Designing a minibinder against a Thermaceae outer membrane protein

The site on this Thermaceae outer membrane protein poses a mixed chemical problem. It offers an exposed strand edge, hydrophobic helix surfaces and scattered charges, so a binder must pair backbone hydrogen bonds and cover nonpolar patches without stranding charged groups. The structures and binding changes described here are computed predictions, not experimental observations.

Target sequence: MKRFSLFALLAAGLTLLTPQLAQNKNVATRIGFVDANALVQAHPDYKKVQEVQAQAKKELSPLEERLKPLDQKVRAGQATAKERQDYEALAKSYQDTLKKWQERQDAVLKPILEEVDQAIAKVAKAQGFAVVMSRQVAAQSGLVVYADDDTDLTQAVIRELKR

Starting binder sequence: MSKIEEAKKEVEEVKKELKEKGKPVFLSLKQDKDGDIIIRFSEPPDPKSPLGYFPNGVRFSKDQKDAALAFHKAVLDKLRRQ

Backbone model:
């Protein structure tokens, strides 16, 4: 199966945006960019995300290690009936544990992302940017080959987050 | 129902559809108190991160509503084609 690519997703979406951005003569349409990872990592509570990820790894890693040999046997058609049953039970336990930790990570990330969004909004409005996108989104689309330093809002947003 | 509220409903419907197919995604569309639109999404987990989640996205000021809605539909169309 082909890997799903953010580039293909973003190219389709950005193609629809480009005519609107280029042809909006009645509004100053400036596009700003941020390093989304740097903003989240600069947030004072980012340590809470790291703690969730560390605890998730502690619970998921043993399950992954037990799953690996069973998965190999099942894929090769060499698993016994008991090994297939063990694989199915363990795979379910892995998925339930993963879902639990994804929900916990989302709960910690939600307030962080809200504060990041507010900081981006303040900076964008103060500097006159109508659209702000992550640099990864822009780079993967091929929309921006060179970014002017005046359009990179990352450091200004980090300063806003630390106020 | 406004076009933004219709878009939020579509987000939840597509998230449910993909979850039932075993392909859960992070996808959100929200409008803040000033009317600005934030669309966030992520690909499936990075193997190097057990949770794999991350907050890529685009923020549109409220006067860019048509651009935001066009972007939102392109995101949904792509996710459904998987």
């Amino acid at each position: 199966m082909k890997r799903f690519s953010l580039f293909a997703l973003l190219a389709a979406g950005l193609t629809l945006l480009t005519p609107q951005l280029a042809q909006n003569k009645n509004v100053a349409t400036r596009i700003g960019f941020v390093d989304a990872n740097a903003l989240v990592q600069a947030h004072p509570d980012y340590k809470k995300v790291q703690e969730v990820q560390a605890q998730a790894k502690k619970e998921l890693s043993p399950l992954e290690e037990r799953l690996k040999p069973l998965d190999q046997k099942v894929r090769a058609g060499q698993a016994t009936a008991k090994e297939r049953q063990d694989y199915e039970a363990l795979a379910k336990s892995y998925q339930d544990t993963l879902k639990k930790w994804q929900e916990r990570q989302d709960a910690v990330l939600k307030p962080i992302l809200e504060e990041v969004d507010q900081a981006i909004a303040k900076v964008a409005k103060a500097q006159g940017f109508a659209v702000v996108m992550s640099r990864q989104v822009a780079a993967q689309s091929g929309l921006v080959v060179y970014a002017d330093d005046d359009t990179d809002l990352t450091q200004a947003v980090i300063r806003e987050l630390k106020r | 129902m406004s076009k933004i509220e219709e878009a939020k409903k579509e987000v939840e419907e597509v998230k449910k559809e993909l979850k039932e197919k075993g392909k859960p995604v992070f996808l959100s569309l929200k409008q803040d108190k000033d009317g600005d639109i934030i669309i966030r999404f992520s690909e499936p987990p990075d193997p190097k991160s057990p949770l794999g989640y991350f907050p890529n996205g685009v923020r549109f000021s409220k006067d860019q509503k048509d651009a935001a809605l066009a972007f939102h539909k392109a995101v949904l169309d792509k996710l459904r084609r998987q």

The 82-residue binder lays its third strand against the target's V132 and S134, while its second helix meets the target's N-terminal region. Edits always refer to the binder, and each round is compared with the best design so far.

Round 1 tries L79Q in the second helix, where leucine rests against the target's F4. Predicted binding is essentially unchanged, and the edit is not kept. Glutamine finds no lasting partner, suggesting that this peripheral contact contributes little.

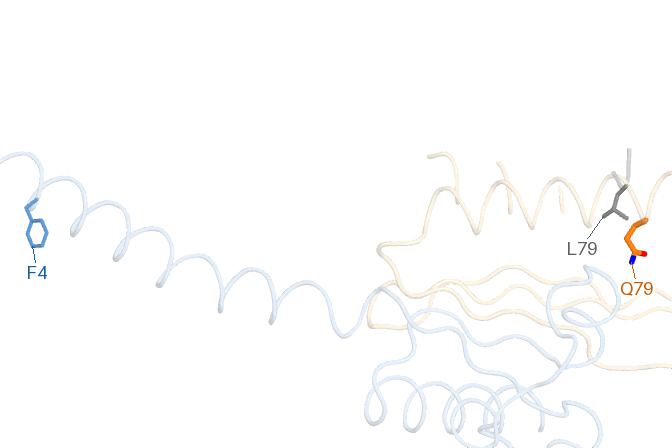
L79Q beside the target's F4, with the old side chain in gray, the new one in orange and target residues in blue. Each close-up shows one of several predicted models, with close polar atoms joined by dashes; only those that persist from model to model count as bonds in the text.

Round 2 makes L51F in a loop, where leucine lies against the target's Q53, A56, W101, Q102 and Q105. The variant comes out level in the prediction, so leucine stays. The ring reaches the target's L60 and L98 but leaves Q53, apparently an even trade.

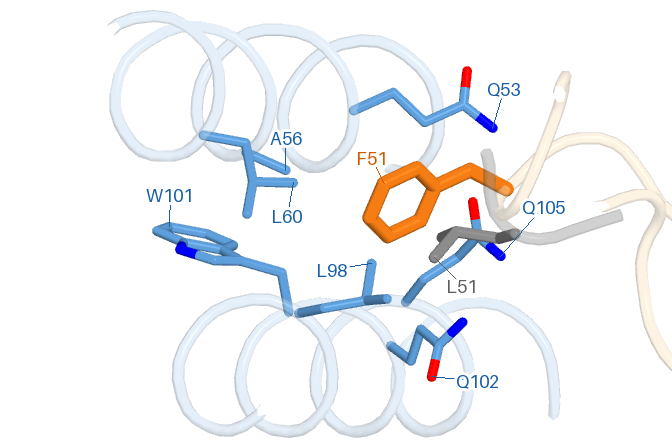
L51F among the target's Q53, A56, L60, L98, W101, Q102 and Q105.

In round 3, V58M replaces a third-strand valine that touches the target's M133. The variant underperforms in silico and is dropped. Methionine touches the same residue, so contacts do not explain the loss; valine's compact, branched shape may suit the strand better.

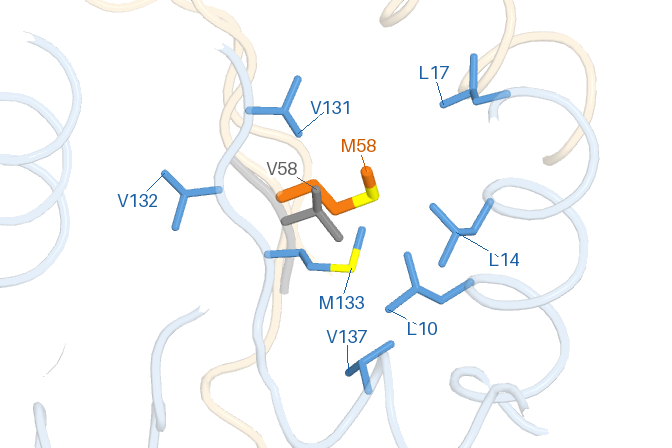
V58M near the target's V131, V132, M133 and V137.

Round 4 brings K78E to the second helix, where lysine lies along the target's F4, A8 and L9. It comes out ahead in the prediction and becomes the best design so far. Glutamate touches the target's S5, and elsewhere the binder's K19 gains a salt bridge to the target's E103. A negative charge may be more welcome near the target's basic N-terminus, though E78 makes no salt bridge itself.

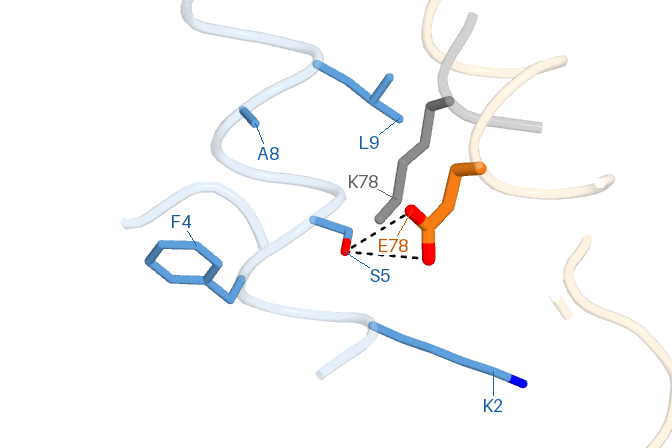
K78E near the target's K2, F4, S5, A8 and L9.

Round 5 combines D34A, at a loop aspartate salt-bridged to the target's K125, with Q82M, at a C-terminal residue with no regular partner. Predicted binding is far weaker, and both are discarded. The binder can no longer be placed reliably. Losing the charge pair is a plausible cause, but neither edit is tested alone.

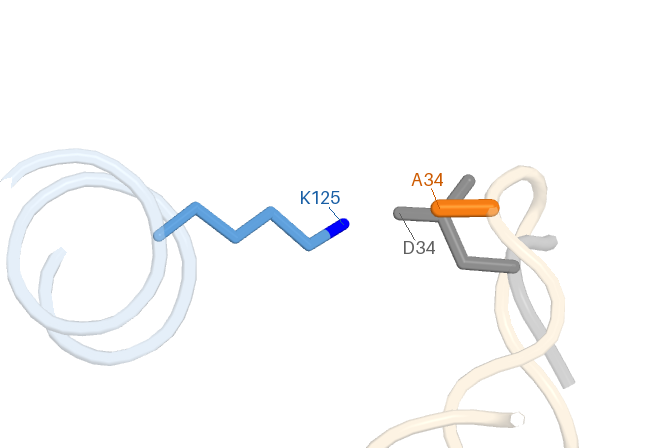
D34A beside the target's K125.

Round 6 tries L51M at the loop leucine, now touching the target's A56, W101 and Q102. This variant is expected to be a weaker binder and is set aside. Methionine adds packing and a backbone hydrogen bond with the target's Q105, while the binder's K19 and F54 lose contacts. Those distant changes may outweigh the local gain in this design.

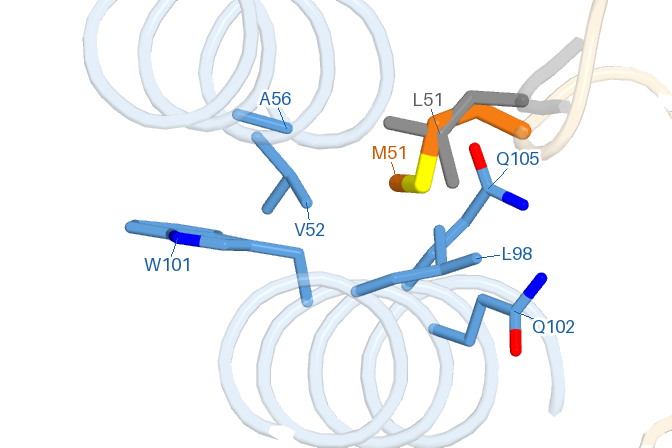
L51M among the target's A56, W101, Q102 and Q105.

Round 7 pairs K19E with E78M. The first-helix lysine sits against the target's K99 and forms a salt bridge with E103; the second-helix glutamate touches the target's S5. The pair comes out far behind in the prediction and is rejected. No dependable complex emerges to inspect. Either reversing the charge near E103 or removing the acid at binder position 78 could be responsible.

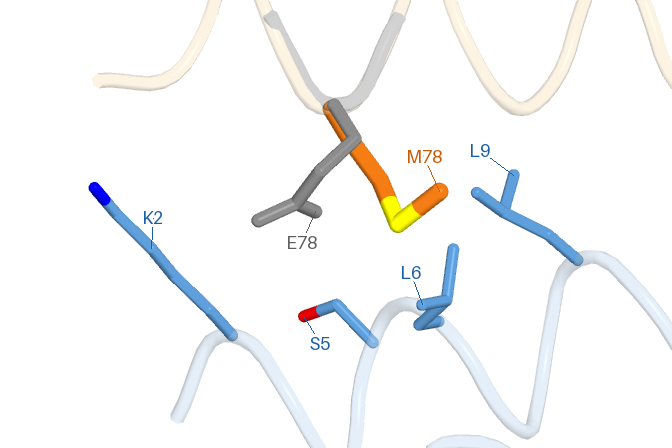
E78M, overlaid on the earlier design's pose, near the target's K2, S5, L6 and L9.

Round 8 makes D36A and R59Q. The second-strand aspartate forms a salt bridge with the target's K125, while the third-strand arginine touches the target's A121 and hydrogen-bonds to the F129 and V132 backbones. Predicted binding is much weaker, so neither stays. The binder shifts, and alanine has no steady partner. Glutamine keeps the V132 pairing and bonds to the target's D117 and A121 backbones. Suspicion again falls on a lost K125 bridge, without proof.

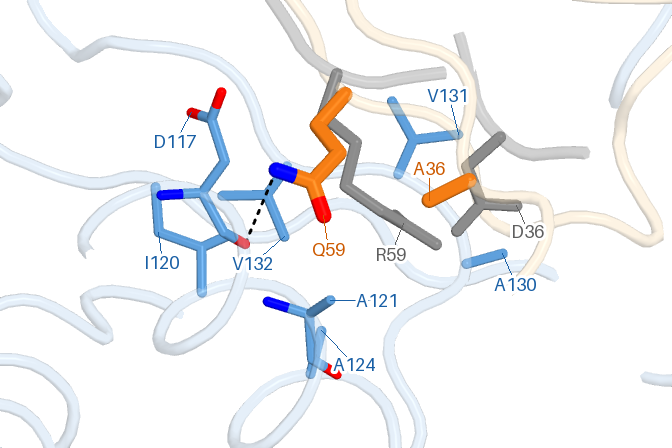
R59Q, made with D36A, near the target's D117, I120, A121 and V132.

Round 9 introduces P24F, at a loop proline grazing the target's Q102, and G57V, at a third-strand glycine paired with the target's S134 backbone. The variant outperforms in silico, and both edits carry forward. Phenylalanine settles against Q102, and valine preserves the backbone pairing. Added packing or valine's preference for strands could explain the gain.

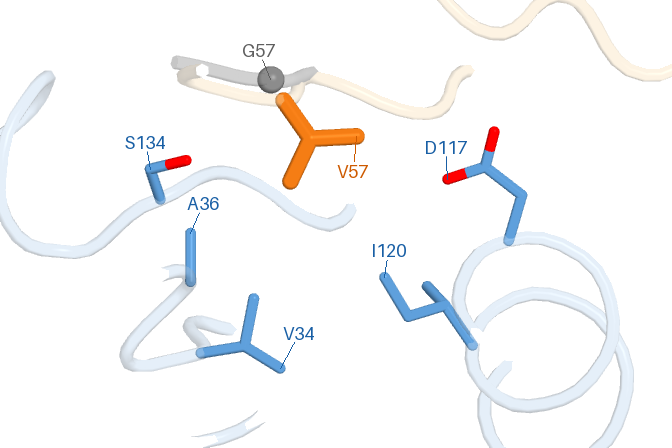
G57V near the target's V34, I120 and S134.

Round 10 tests F26L and R59L. The first-strand phenylalanine contacts the target's D106 and L113; the arginine touches the target's A124 and bonds to the F129, A130 and V132 backbones. Predicted binding holds about steady, and the pair is not adopted. L26 only brushes the target, while L59 keeps the V132 pairing and meets the target's I120 and A121. Nonpolar packing may offset the lost contacts.

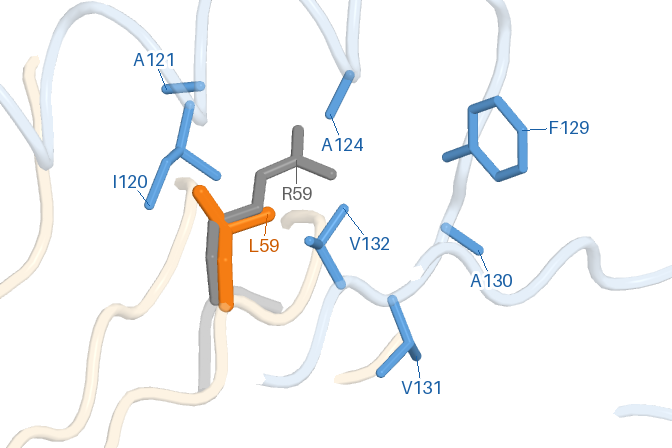
R59L near the target's I120, A121, A124 and V132.

Round 11 combines D32K, at a first-strand aspartate just reaching the target's A121 and K125, with Y53L, at a loop tyrosine hydrogen-bonded to the target's Q105. The design comes out behind in the prediction and is dropped. Lysine skims the target's Q118, and leucine touches Q105 without the hydrogen bond. A positive charge near K125 may be unfavorable, though the edits cannot be separated.

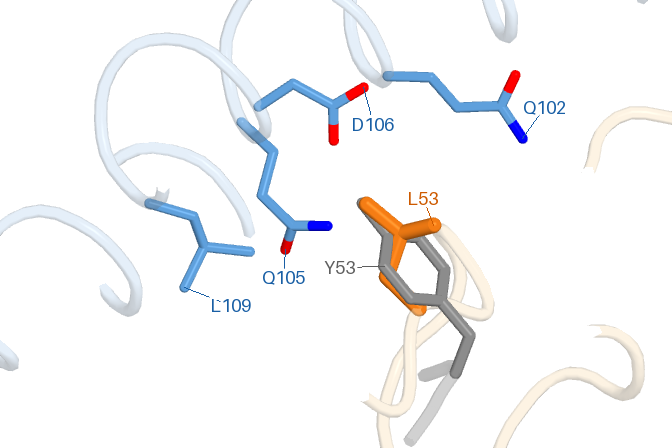
Y53L near the target's Q102, Q105, D106 and L109.

Round 12 joins L51M with R59F. The loop leucine contacts the target's Q53, W101, Q102 and Q105, and the strand arginine still lies by the target's A124, bonded to nearby backbone. Predicted binding is stronger, making this the best design so far. Methionine adds the target's A56, while phenylalanine covers its A121, A124, V131 and V132 and keeps the strand pairing. Since L51M alone lost ground earlier, the ring filling a nonpolar patch is the likelier cause, but the background has changed too.

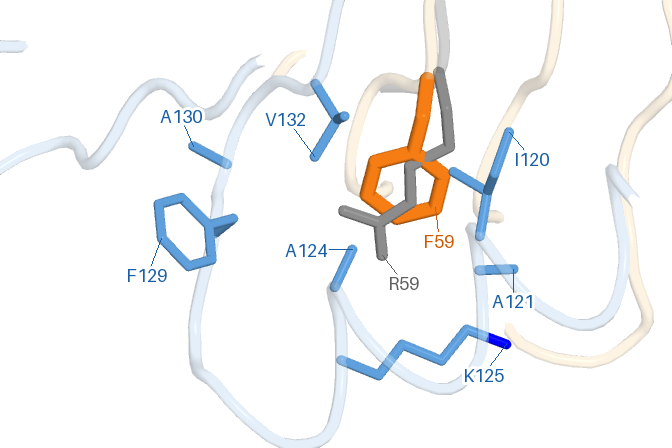
R59F near the target's A121, A124, F129 and V132.

Round 13 makes F54N in a loop, where the ring rests on the target's N37 and Y46. The variant ties in silico and is not kept. Asparagine only grazes the target's Q136, but the binder's P55 picks up the target's A36 and N37, perhaps compensating.

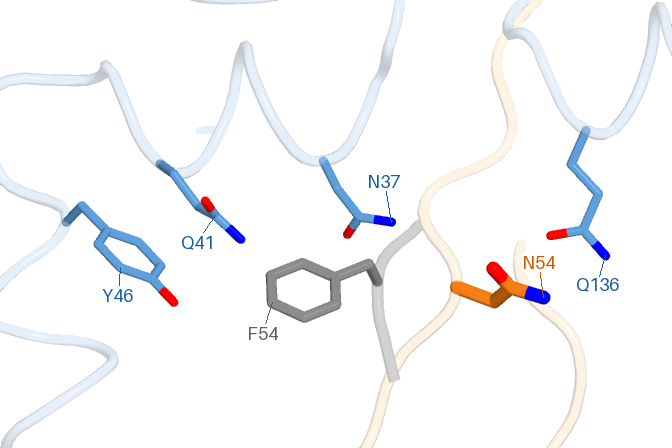
F54N near the target's N37, Y46 and Q136.

Round 14 tries I38R and V58Y, at second- and third-strand residues touching the target's D117 and M133 respectively. The result is expected to be a far weaker binder, and both are rejected. Arginine gains a salt bridge to the target's E114 and tyrosine still meets M133, so their contacts do not explain the drop. As with V58M, a larger side chain may fit poorly here.

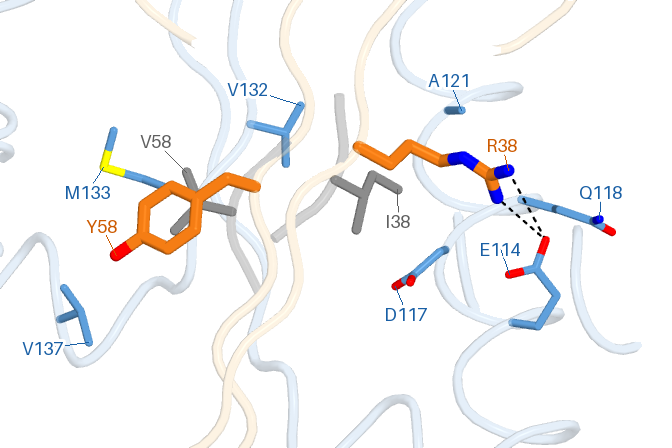
V58Y and I38R near the target's E114, D117, M133 and V137.

In round 15, Y53E replaces the loop tyrosine, now hydrogen-bonded to the target's Q102, Q105 and D106. Predicted binding hardly moves, and tyrosine stays. Glutamate makes no persistent contact, so those bonds seem dispensable. That points tentatively to D32K as the trouble in round 11.

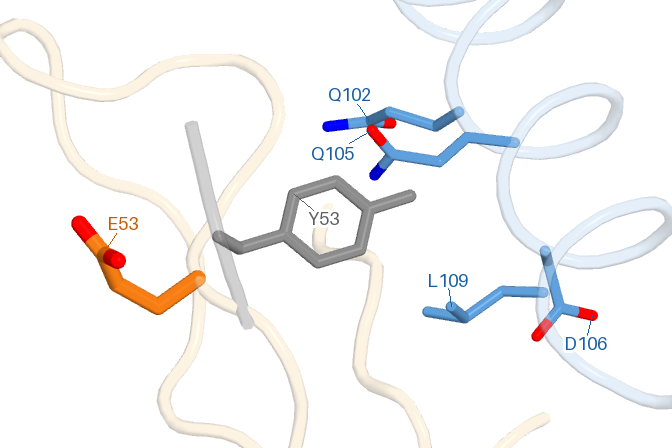
Y53E near the target's Q102, Q105 and D106.

Round 16 pairs F41I with P44M. The second-strand phenylalanine lies against the target's F4, L6 and L9, and the loop proline against F4. The variant underperforms in silico and is discarded. The binder moves, leaving isoleucine just within reach of the target's L9 and methionine of its D106. Loss of the hydrophobic cluster is a likely reason.

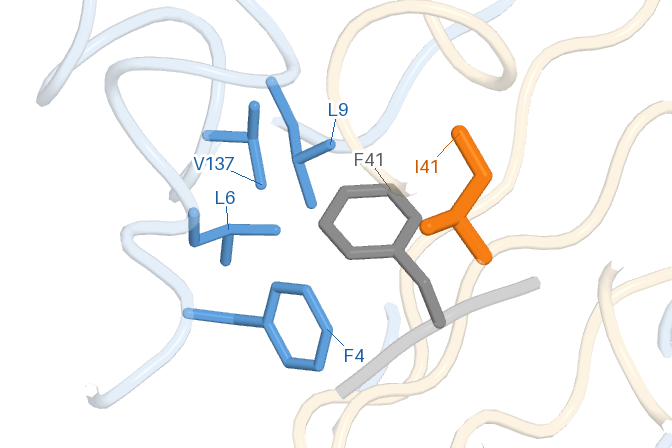
F41I near the target's F4, L6, L9 and V137.

Round 17 makes G22Y at a loop glycine with no steady contact. It comes out behind in the prediction and is not kept. Tyrosine finds no partner either, while contacts shift around the binder's Y53 and F54. The loop may need glycine's flexibility, but the contacts give no clear explanation.

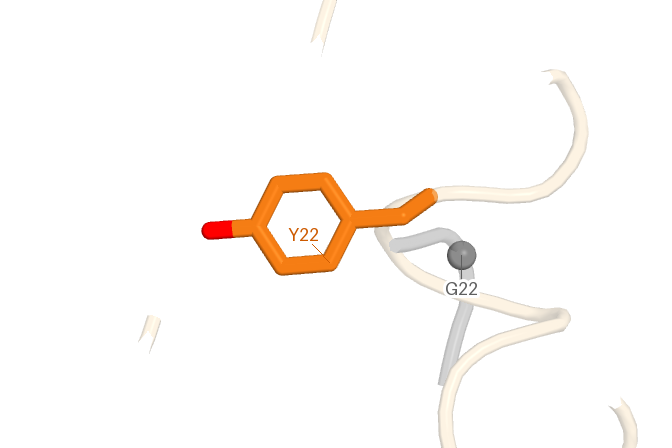
G22Y, with the old binder overlaid on the new pose and no target residue close enough to draw.

The best design overall comes from round 12 and carries P24F, L51M, G57V, R59F and K78E. Its predicted binding is far stronger than the starting design's, and its interface is modelled with confidence.

Final binder sequence: MSKIEEAKKEVEEVKKELKEKGKFVFLSLKQDKDGDIIIRFSEPPDPKSPMGYFPNVVFFSKDQKDAALAFHKAVLDELRRQ

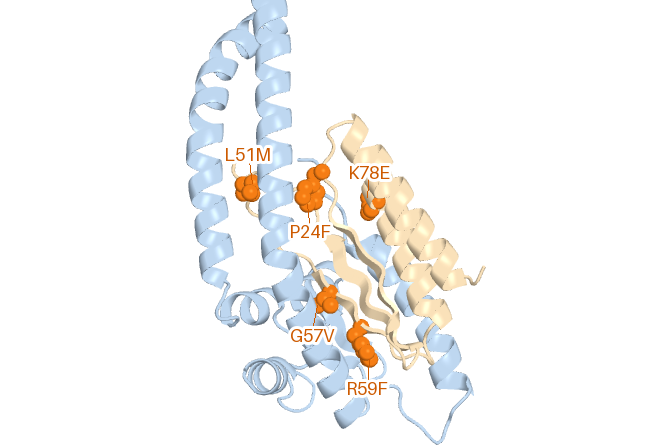
The final complex, with the target in pale blue, the binder in pale orange and side chains that differ from the start as orange spheres.

Against this target, the predictions favor a binder strand paired with the target's A130, V132 and S134, carrying valines at 57 and 58 and an aromatic ring at 59. They favor binder aspartates at 32, 34 and 36 around the target's K125, with K30 and R40 facing the target's D117. At the target's N-terminus, they favor hydrophobic packing from the binder's F41 and P44, with glutamate rather than lysine at 78. Binder positions 24 and 51 supply nonpolar side chains near the target's Q102, while 53, 54 and 79 tolerate the polar replacements tried.

The predictions argue against enlarging the binder's V58, putting tyrosine at 22, stripping acids from around the target's K125 or disturbing the cluster at its F4. The last two cautions, like the preferences at 24, 57 and 59, rest on paired edits and are less certain for any single position.